# Interface mutations in an antibody Fv designed against terminase

Target, terminase from Corynebacterium: MDEYDALERHQKLVHELAAGRKLNTFDSAAVDAVAALVVRREQCQRILAAEGPTVTRESGEPIEHPAAKVERQASSELRGWVKDRPDLFGERKPQRARQRPTFGIA

Starting Fv, with heavy (HC) and light (LC) chains each numbered sequentially: VH: EVQLVESGGVLVKPGGSLKLSCAASGFTYTISLMSWVRQTPEKRLEWVATIVEFYNTIYYTDDVKGRFTVSRDNARNNLFLQMSHLRSEDTGIYYCSRGNLAIPFEFWGRGTTLTVSS VL: DIQMTQSPTSLSVSVGETVTITCRISENANKYLAWYQQKEGKSPQLLVYAASNLADGVPSRFSGSGSGTQYSLKINSLQSEDFGNYYCQHYRGGRATFGGGTKVEIK

The predicted pose of the binder on its target:
Amino acid sequence: MDEYDALERHQKLVHELAAGRKLNTFDSAAVDAVAALVVRREQCQRILAAEGPTVTRESGEPIEHPAAKVERQASSELRGWVKDRPDLFGERKPQRARQRPTFGIA
Amino acid sequence: EVQLVESGGVLVKPGGSLKLSCAASGFTYTISLMSWVRQTPEKRLEWVATIVEFYNTIYYTDDVKGRFTVSRDNARNNLFLQMSHLRSEDTGIYYCSRGNLAIPFEFWGRGTTLTVSS
Amino acid sequence: DIQMTQSPTSLSVSVGETVTITCRISENANKYLAWYQQKEGKSPQLLVYAASNLADGVPSRFSGSGSGTQYSLKINSLQSEDFGNYYCQHYRGGRATFGGGTKVEIK
């Protein structure tokens, strides 16, 4: 349950986002970039769950865990992709064929 | 134009060592996988190893763990396979392959032949 | 260990005939399945990925299908340039397993 394989997760995301279609070069690159961002966000979430939201400086001062900043940055970039390419990354209604998976960015 | 060119295959005695090279060019993928796949004299294809630099990850088939090491040339887009403790069952044509996570073994080189024999 | 059984091992056919090659996998491959063609003296070339997507430049007489543990490659109206060896492959992340191959010969 606690094992996380970034390559397998990335591969699964790419296949889900392609939704059984053969993507052109530009759409394939976009899907790849989004999959990488989702993986990065998930890895940060796992780190924060294990280590908590803060770390302690050498001085003893508590500061925000660095993974929290990386998570916010990935979330922001993902929102940008949904805005720029809603045809690829927007929410879709169920169809009989050629579905694009949705992912929870709000 | 995608090109993959393997080199370094020769005759080696059992127990010997050898380094194979793969020169790669013409790729535009942002996240790529580079792999070694070998073909036995019986024409079977066997995956050997994959490196994915973006995720800082290297996989090996169990048969070669501890004997083979994959590495990359930082700036020249080369893939290497360092082999040691070679056995007769390592004999075959070694192909370099490149792809991405949608199509992991999309492009193949011409291969280089390794023979491990007394 | 993933076990892949490719059949038939060989077949002799005439130009214009339809050929079907099958690949069985010991576990659900989730359509992470590719087909390759290898002509004599050449390296393998990708025909199909993701079970059913034709690679660029592959003639439409080739098609892939299947799900779960069983997959097929079909060659409609076989041409003289189609003889050679065919391999199925299951891939998972950066790892892969190949089927044993099928030799397609002209009668």
């Amino acid at each position: 349950m606690d094992e996380y394989d970034a390559l397998e997760r990335h591969q699964k995301l790419v296949h889900e986002l392609a939704a059984g279609r053969k993507l052109n070069t530009f759409d394939s690159a976009a899907v790849d970039a989004v999959a990488a961002l989702v993986v990065r966000r998930e890895q940060c979430q796992r780190i924060l769950a294990a280590e908590g939201p803060t770390v302690t400086r050498e001085s003893g001062e508590p500061i925000e865990h660095p993974a929290a900043k990386v998570e916010r940055q990935a979330s922001s970039e993902l929102r940008g992709w949904v805005k720029d390419r809603p045809d690829l990354f927007g929410e879709r209604k169920p169809q009989r064929a050629r579905q694009r998976p949705t992912f929870g960015i709000a | 134009e995608v090109q993959l060119v393997e080199s370094g295959g020769v005759l080696v005695k059992p127990g010997g060592s050898l380094k194979l090279s793969c020169a790669a060019s013409g790729f535009t993928y942002t996240i790529s996988l580079m792999s070694w796949v070998r073909q036995t004299p019986e024409k079977r294809l066997e995956w050997v190893a994959t490196i994915v630099e973006f995720y800082n990850t290297i996989y090996y088939t169990d048969d070669v763990k501890g004997r083979f090491t994959v590495s990359r040339d930082n700036a020249r887009n080369n893939l290497f396979l360092q082999m040691s403790h070679l056995r007769s069952e390592d004999t075959g044509i070694y192909y370099c392959s490149r792809g991405n996570l949608a199509i992991p073994f999309e492009f193949w080189g011409r291969g280089t032949t390794l023979t491990v024999s007394s | 260990d993933i076990q892949m059984t490719q059949s038939p091992t060989s077949l002799s056919v005439s130009v214009g005939e339809t050929v079907t090659i099958t690949c069985r996998i010991s576990e659900n491959a989730n359509k992470y399945l590719a087909w390759y063609q290898q002509k004599e003296g050449k390296s393998p070339q990708l025909l199909v990925y993701a079970a059913s997507n034709l690679a660029d430049g592959v003639p439409s007489r080739f098609s892939g299908s299947g799900s779960g543990t069983q997959y097929s490659l079909k060659i409609n109206s076989l041409q003289s340039e189609d003889f050679g060896n065919y391999y199925c492959q299951h891939y998972r992340g950066g790892r892969a397993t190949f089927g044993g191959g099928t030799k397609v010969e002209i009668k």

All structures and binding effects described here were computed, and none was measured.

## The CDR3 loops and their neighbors

With HC L101D/A102V in the sequence, predicted affinity was far lower than for the starting design. HC L101 had packed against target L7, H10 and Q11, with a backbone hydrogen bond to Q11, while HC A102 grazed target V14 and H15. The mutant could not be placed reliably on the target. Burying a charged aspartate is a plausible cause, although its effect was not isolated.

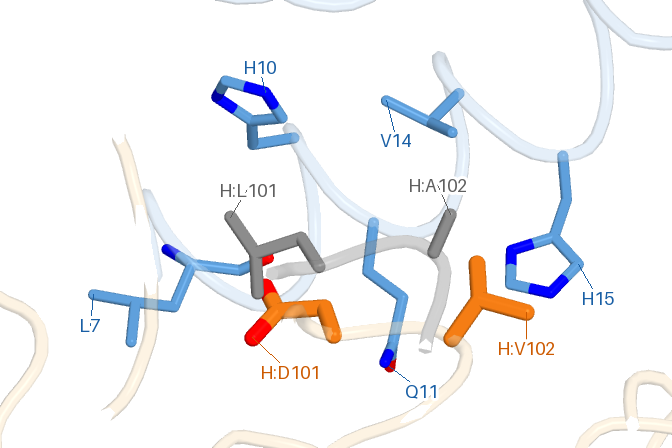
HC L101D/A102V laid onto the earlier pose near target L7, H10, Q11, V14 and H15, with old side chains in gray, new ones in orange and target residues in blue. In every panel, a dashed line is a polar contact in that particular model; some don't hold up in repeat predictions, and the text doesn't count them.

Our calculations indicated that LC Y49M/G93D strongly disfavored complex formation. Framework residue LC Y49 had only brushed target K22, whereas LC G93 made a backbone hydrogen bond to target Q11. No dependable pose emerged, but an aspartate replacing glycine may have crowded this close approach.

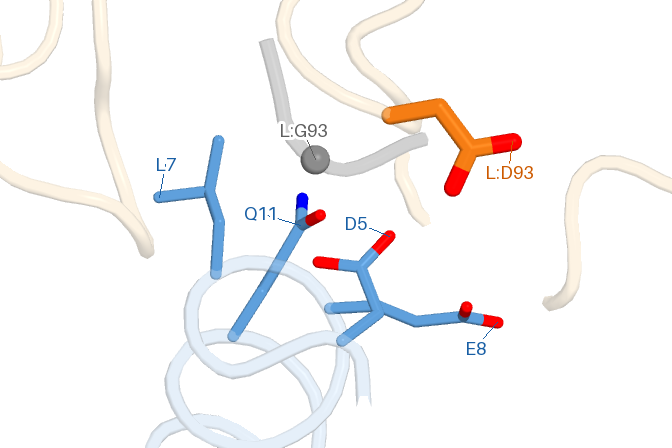
LC G93D with target D5, L7, E8 and Q11.

The HC P104R/LC D56N mutant was predicted to engage the target less strongly than the current lead, still the starting design. HC R104 merely exchanged a marginal contact with target Q11 for one with L7, and neutral LC N56 lost the salt bridge to target K22. The pose shifted, moving HC Y55 off target H10 and onto Q43.

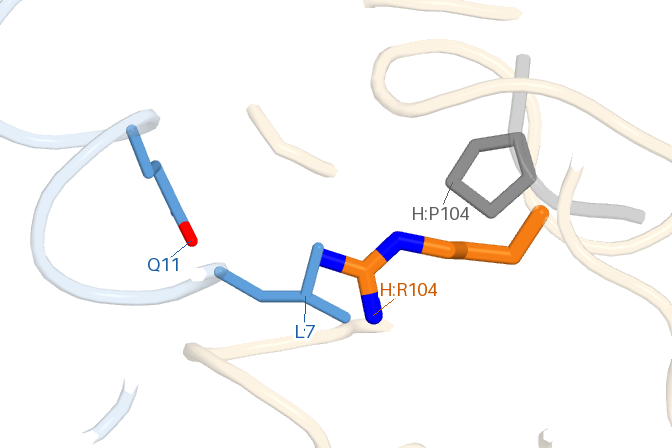
HC P104R with target L7 and Q11, the old binder laid onto the new pose.

Once LC Y32H/G93R was introduced, computed affinity fell sharply. The mutations altered both the ring resting on target H15 and the glycine bonded to target Q11, and left no credible binding mode. Since either charge at LC 93 had now accompanied a large loss, side-chain size may have mattered more than the sign of the charge.

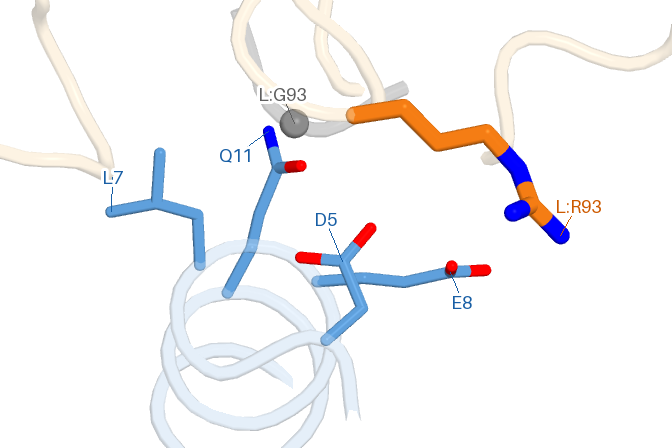
LC G93R with target D5, L7, E8 and Q11.

The calculations found HC Y59H/LC G93S roughly neutral toward complex formation, and it was not carried forward. HC H59 lost the tyrosine's hydrogen bond to target D5 and most of its packing on L7. LC S93 hydrogen-bonded to target E8 in place of Q11. New packing elsewhere, including LC Y32 on target Q11, may have offset these losses and that of the LC D56 salt bridge.

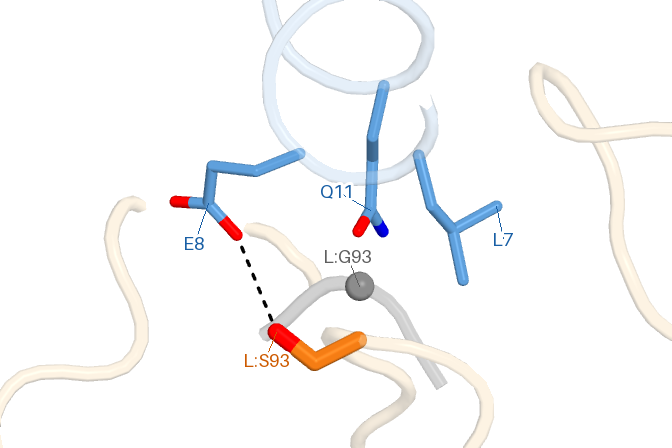
LC G93S with target L7, E8 and Q11.

The LC L54V/Y91R mutant bound less strongly than the current lead in the model. LC V54 lacked the leucine's backbone hydrogen bond to target K22, while LC R91 packed against target Q11, which the tyrosine had only skimmed. The pose also moved, removing the packing of HC Y55 on target H10 and the bond from HC L101 to target Q11.

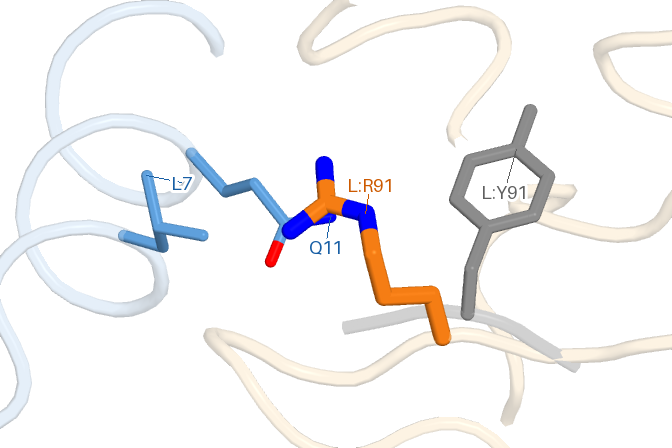
LC Y91R with target L7 and Q11, the old binder laid onto the new pose.

## The helical face from target H10 to H15

With HC L101I/LC Y32V in place, predicted affinity was lower. HC I101 retained target H10 and Q11 but no longer packed on L7, and LC V32 scarcely reached target H15, against which the tyrosine had rested. Either loss of packing could have contributed.

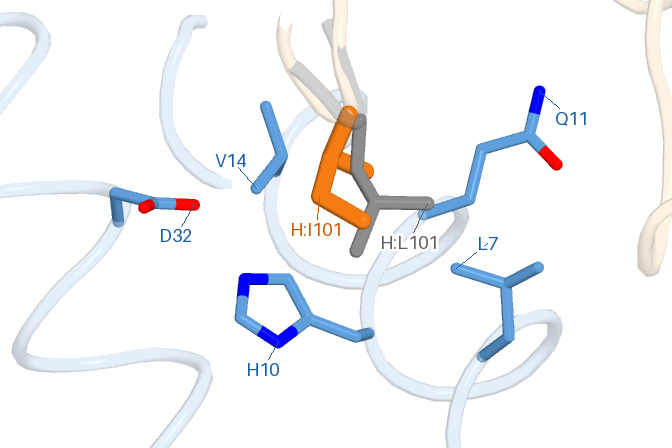
HC L101I with target L7, H10, Q11, V14 and D32.

Our calculations indicated that HC L101V/A102L favored complex formation, and this mutant became the current lead. HC V101 gave up target L7 and the backbone bond to Q11 but packed on H10, Q11 and V14. HC L102 settled against target V14 and H15, which alanine had hardly reached. In addition, HC L33 picked up target L7, and LC Y91 hydrogen-bonded to target H15. Fuller nonpolar coverage around target V14 probably helped, though neither mutation was tested alone.

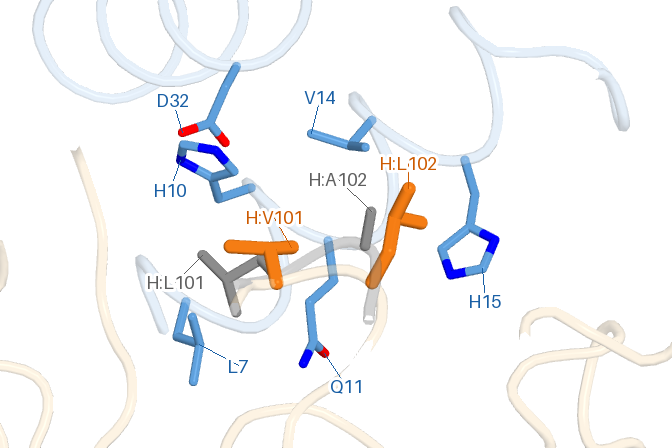
HC L101V/A102L with target L7, H10, Q11, V14 and H15.

The HC Y55T/V101P mutant was predicted to engage the target far less strongly than the new lead. HC Y55 had contacted target A6, L7, H10 and V39 and hydrogen-bonded to H10. Threonine is probably too short to span that surface, and proline may have distorted HC CDR3, but no reliable pose was available to check either idea.

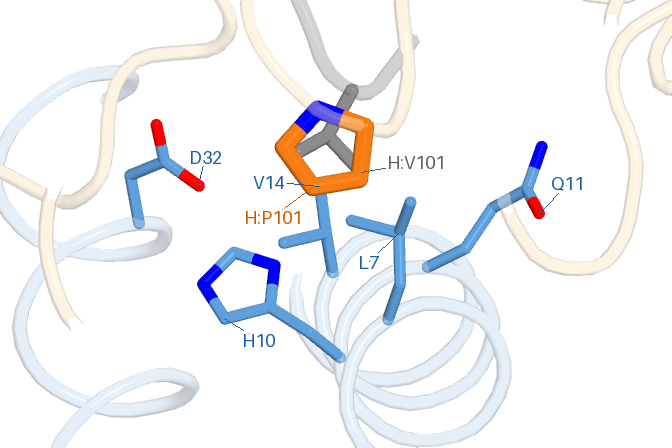
HC V101P with target L7, H10, Q11, V14 and D32.

## The target K22 loop and adjoining helix

Once LC Y49L/Y91L was present, computed affinity was much lower. LC L49 lost a faint contact with target K22. LC L91 made a backbone hydrogen bond to target Q11, but its nonpolar side chain could not replace the tyrosine's bond to H15. In the shifted pose, HC V101 and L102 both stopped packing on target V14, and HC Y55 on target H10.

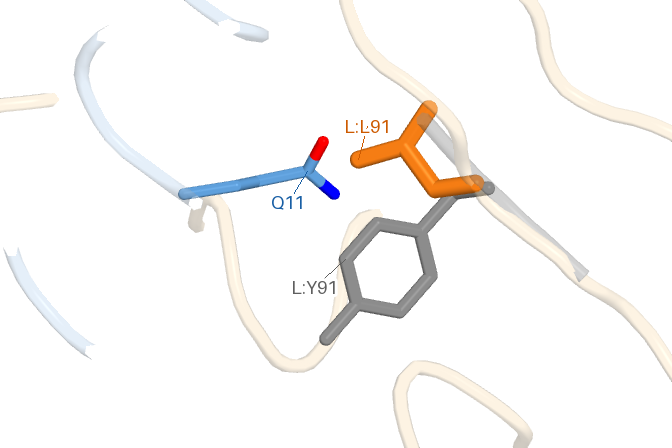
LC Y91L with target Q11, the old binder laid onto the new pose.

According to the calculations, HC L102E/LC N53E strongly disfavored complex formation. LC E53 turned a glancing contact with target G20, R21 and K22 into a salt bridge to K22. However, HC E102 let go of target V14 and H15, and HC V52 and Y55 lost their packing on target L7. The new ion pair apparently could not compensate for putting a charge where leucine had packed.

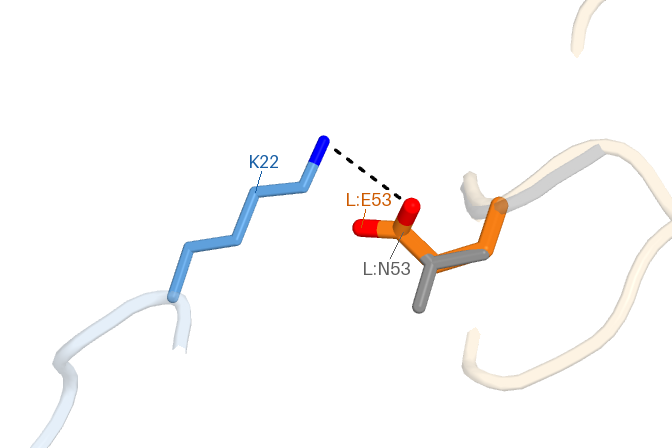
LC N53E with target K22, the old binder laid onto the new pose.

## The loops surrounding target L7, Q11 and H15

The HC I31L/LC G94D mutant was modelled as binding far less strongly than the current lead. In that lead, HC I31 packed on target H10 and LC G94 lay just within reach of target L7. The mutant's placement was uncertain, so contacts did not explain the loss, although aspartate would be a poor partner for leucine.

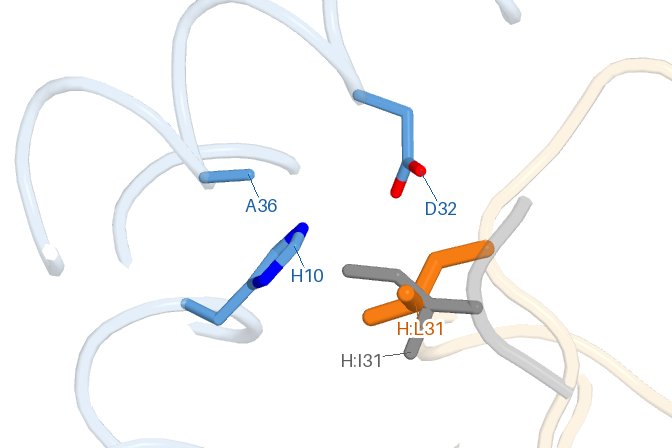
HC I31L with target H10, D32 and A36.

With HC L33Y/LC G93E in the sequence, predicted affinity dropped steeply. HC L33 had packed on target L7 and LC G93 had bonded to target Q11. No trustworthy pose resulted from enlarging both, consistent with limited room at LC 93, although the tyrosine may also have interfered.

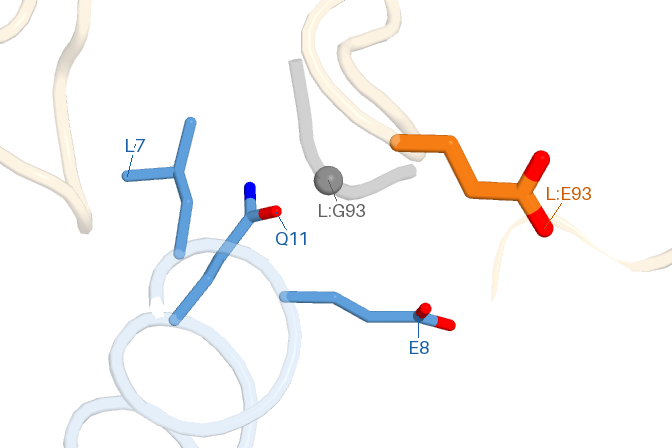
LC G93E with target L7, E8 and Q11.

Our calculations indicated that LC Y32N/Y49Q heavily disfavored complex formation. LC N32 only grazed target Q11 and H15, losing the ring's packing on H15, and LC Q49 lost the slight contact with target K22. Hydrogen bonds from LC Y91 to target H15 and from LC G93 to target Q11 disappeared, and new backbone bonds from LC N30 and Y91 seemingly did not make up for these losses.

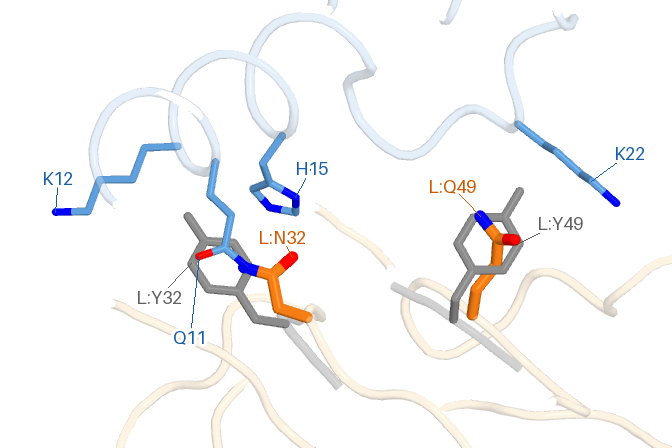
LC Y32N/Y49Q with target Q11, K12, H15 and K22.

The HC T57K/LC Y91R mutant was predicted to engage the target more strongly than the current lead, and replaced it. HC 57 made no stable target contact before or after. LC R91 traded packing on target Q11 and a hydrogen bond to H15 for a backbone bond to Q11. LC Y32 gained packing on target Q11 and LC N53 bonded to the target R21 backbone, while LC R92 lost its salt bridge to target E8 and HC L33 left target L7.

These mixed changes did not clearly explain the gain. LC Y91R had also appeared in an earlier, poorer mutant with a different partner and background, so neither mutation could be credited alone.

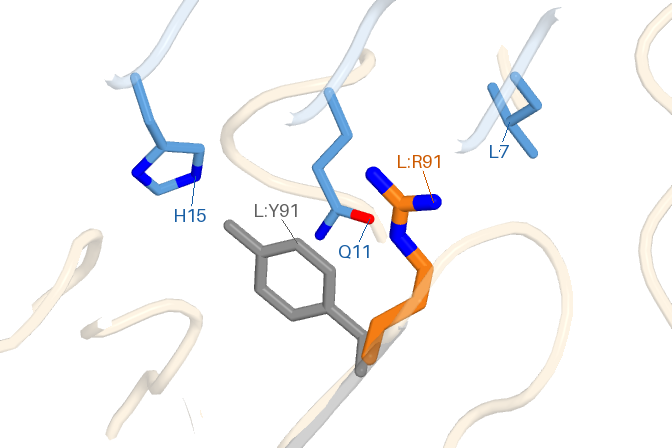
LC Y91R with target L7, Q11 and H15.

Once LC N30Y/Y32F was added, computed affinity was lower. LC Y30 converted a light touch on target H15 into a backbone hydrogen bond, and LC F32 kept the packing on target Q11 and H15. LC R92 regained its salt bridge to target E8 but approached the like-charged K12. HC L102 lost target H15 and LC N53 lost its bond to target R21, which may have outweighed the gains.

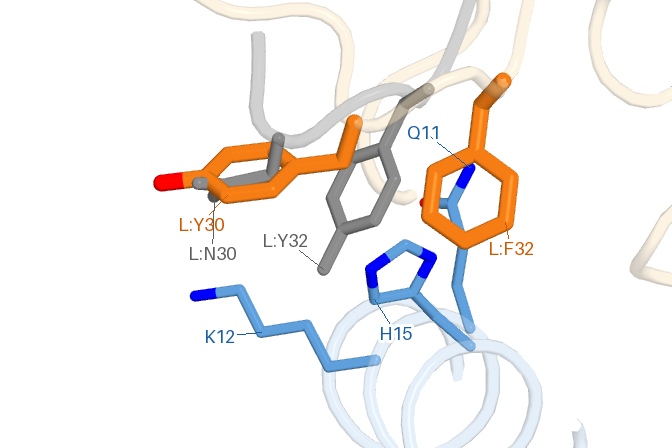
LC N30Y/Y32F with target Q11, K12 and H15.

## The interface as a whole

The best design carried HC T57K/L101V/A102L and LC Y91R, and its predicted binding was far better than that of the starting design, with a confidently modelled interface.

Final Fv: VH: EVQLVESGGVLVKPGGSLKLSCAASGFTYTISLMSWVRQTPEKRLEWVATIVEFYNKIYYTDDVKGRFTVSRDNARNNLFLQMSHLRSEDTGIYYCSRGNVLIPFEFWGRGTTLTVSS VL: DIQMTQSPTSLSVSVGETVTITCRISENANKYLAWYQQKEGKSPQLLVYAASNLADGVPSRFSGSGSGTQYSLKINSLQSEDFGNYYCQHRRGGRATFGGGTKVEIK

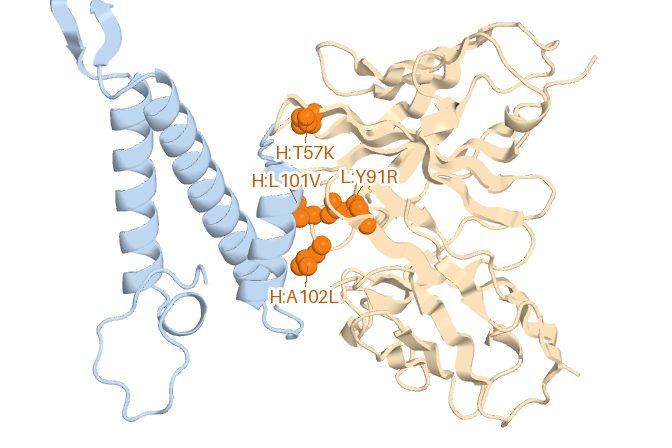
The whole final complex, with the target in pale blue, the binder in pale orange and side chains that differ from the start as orange spheres.

The predictions favored nonpolar and aromatic coverage of the target helix from A6 to H15. HC V52, Y55 and Y59 gathered around target L7, with the tyrosines also hydrogen-bonding to target H10 and D5, respectively, and HC F54 covered target A36. A compact valine at HC 101 paired with leucine at HC 102 covered target H10, Q11, V14 and H15, alongside tyrosine at LC 32. Polar contacts completed the site: backbone bonds from LC R91 and G93 to target Q11, and bonds from LC N53, L54 and acidic D56 to the target R21–K22 loop.

Because mutations came in pairs, the features to avoid remain inferences. The predictions argued against acidic residues at HC 101 or 102, large or charged residues at LC 93, and replacement of the tyrosines at HC 55, LC 32 and LC 49. They favored keeping the packing along the helix over trading it for a new salt bridge or hydrogen bond.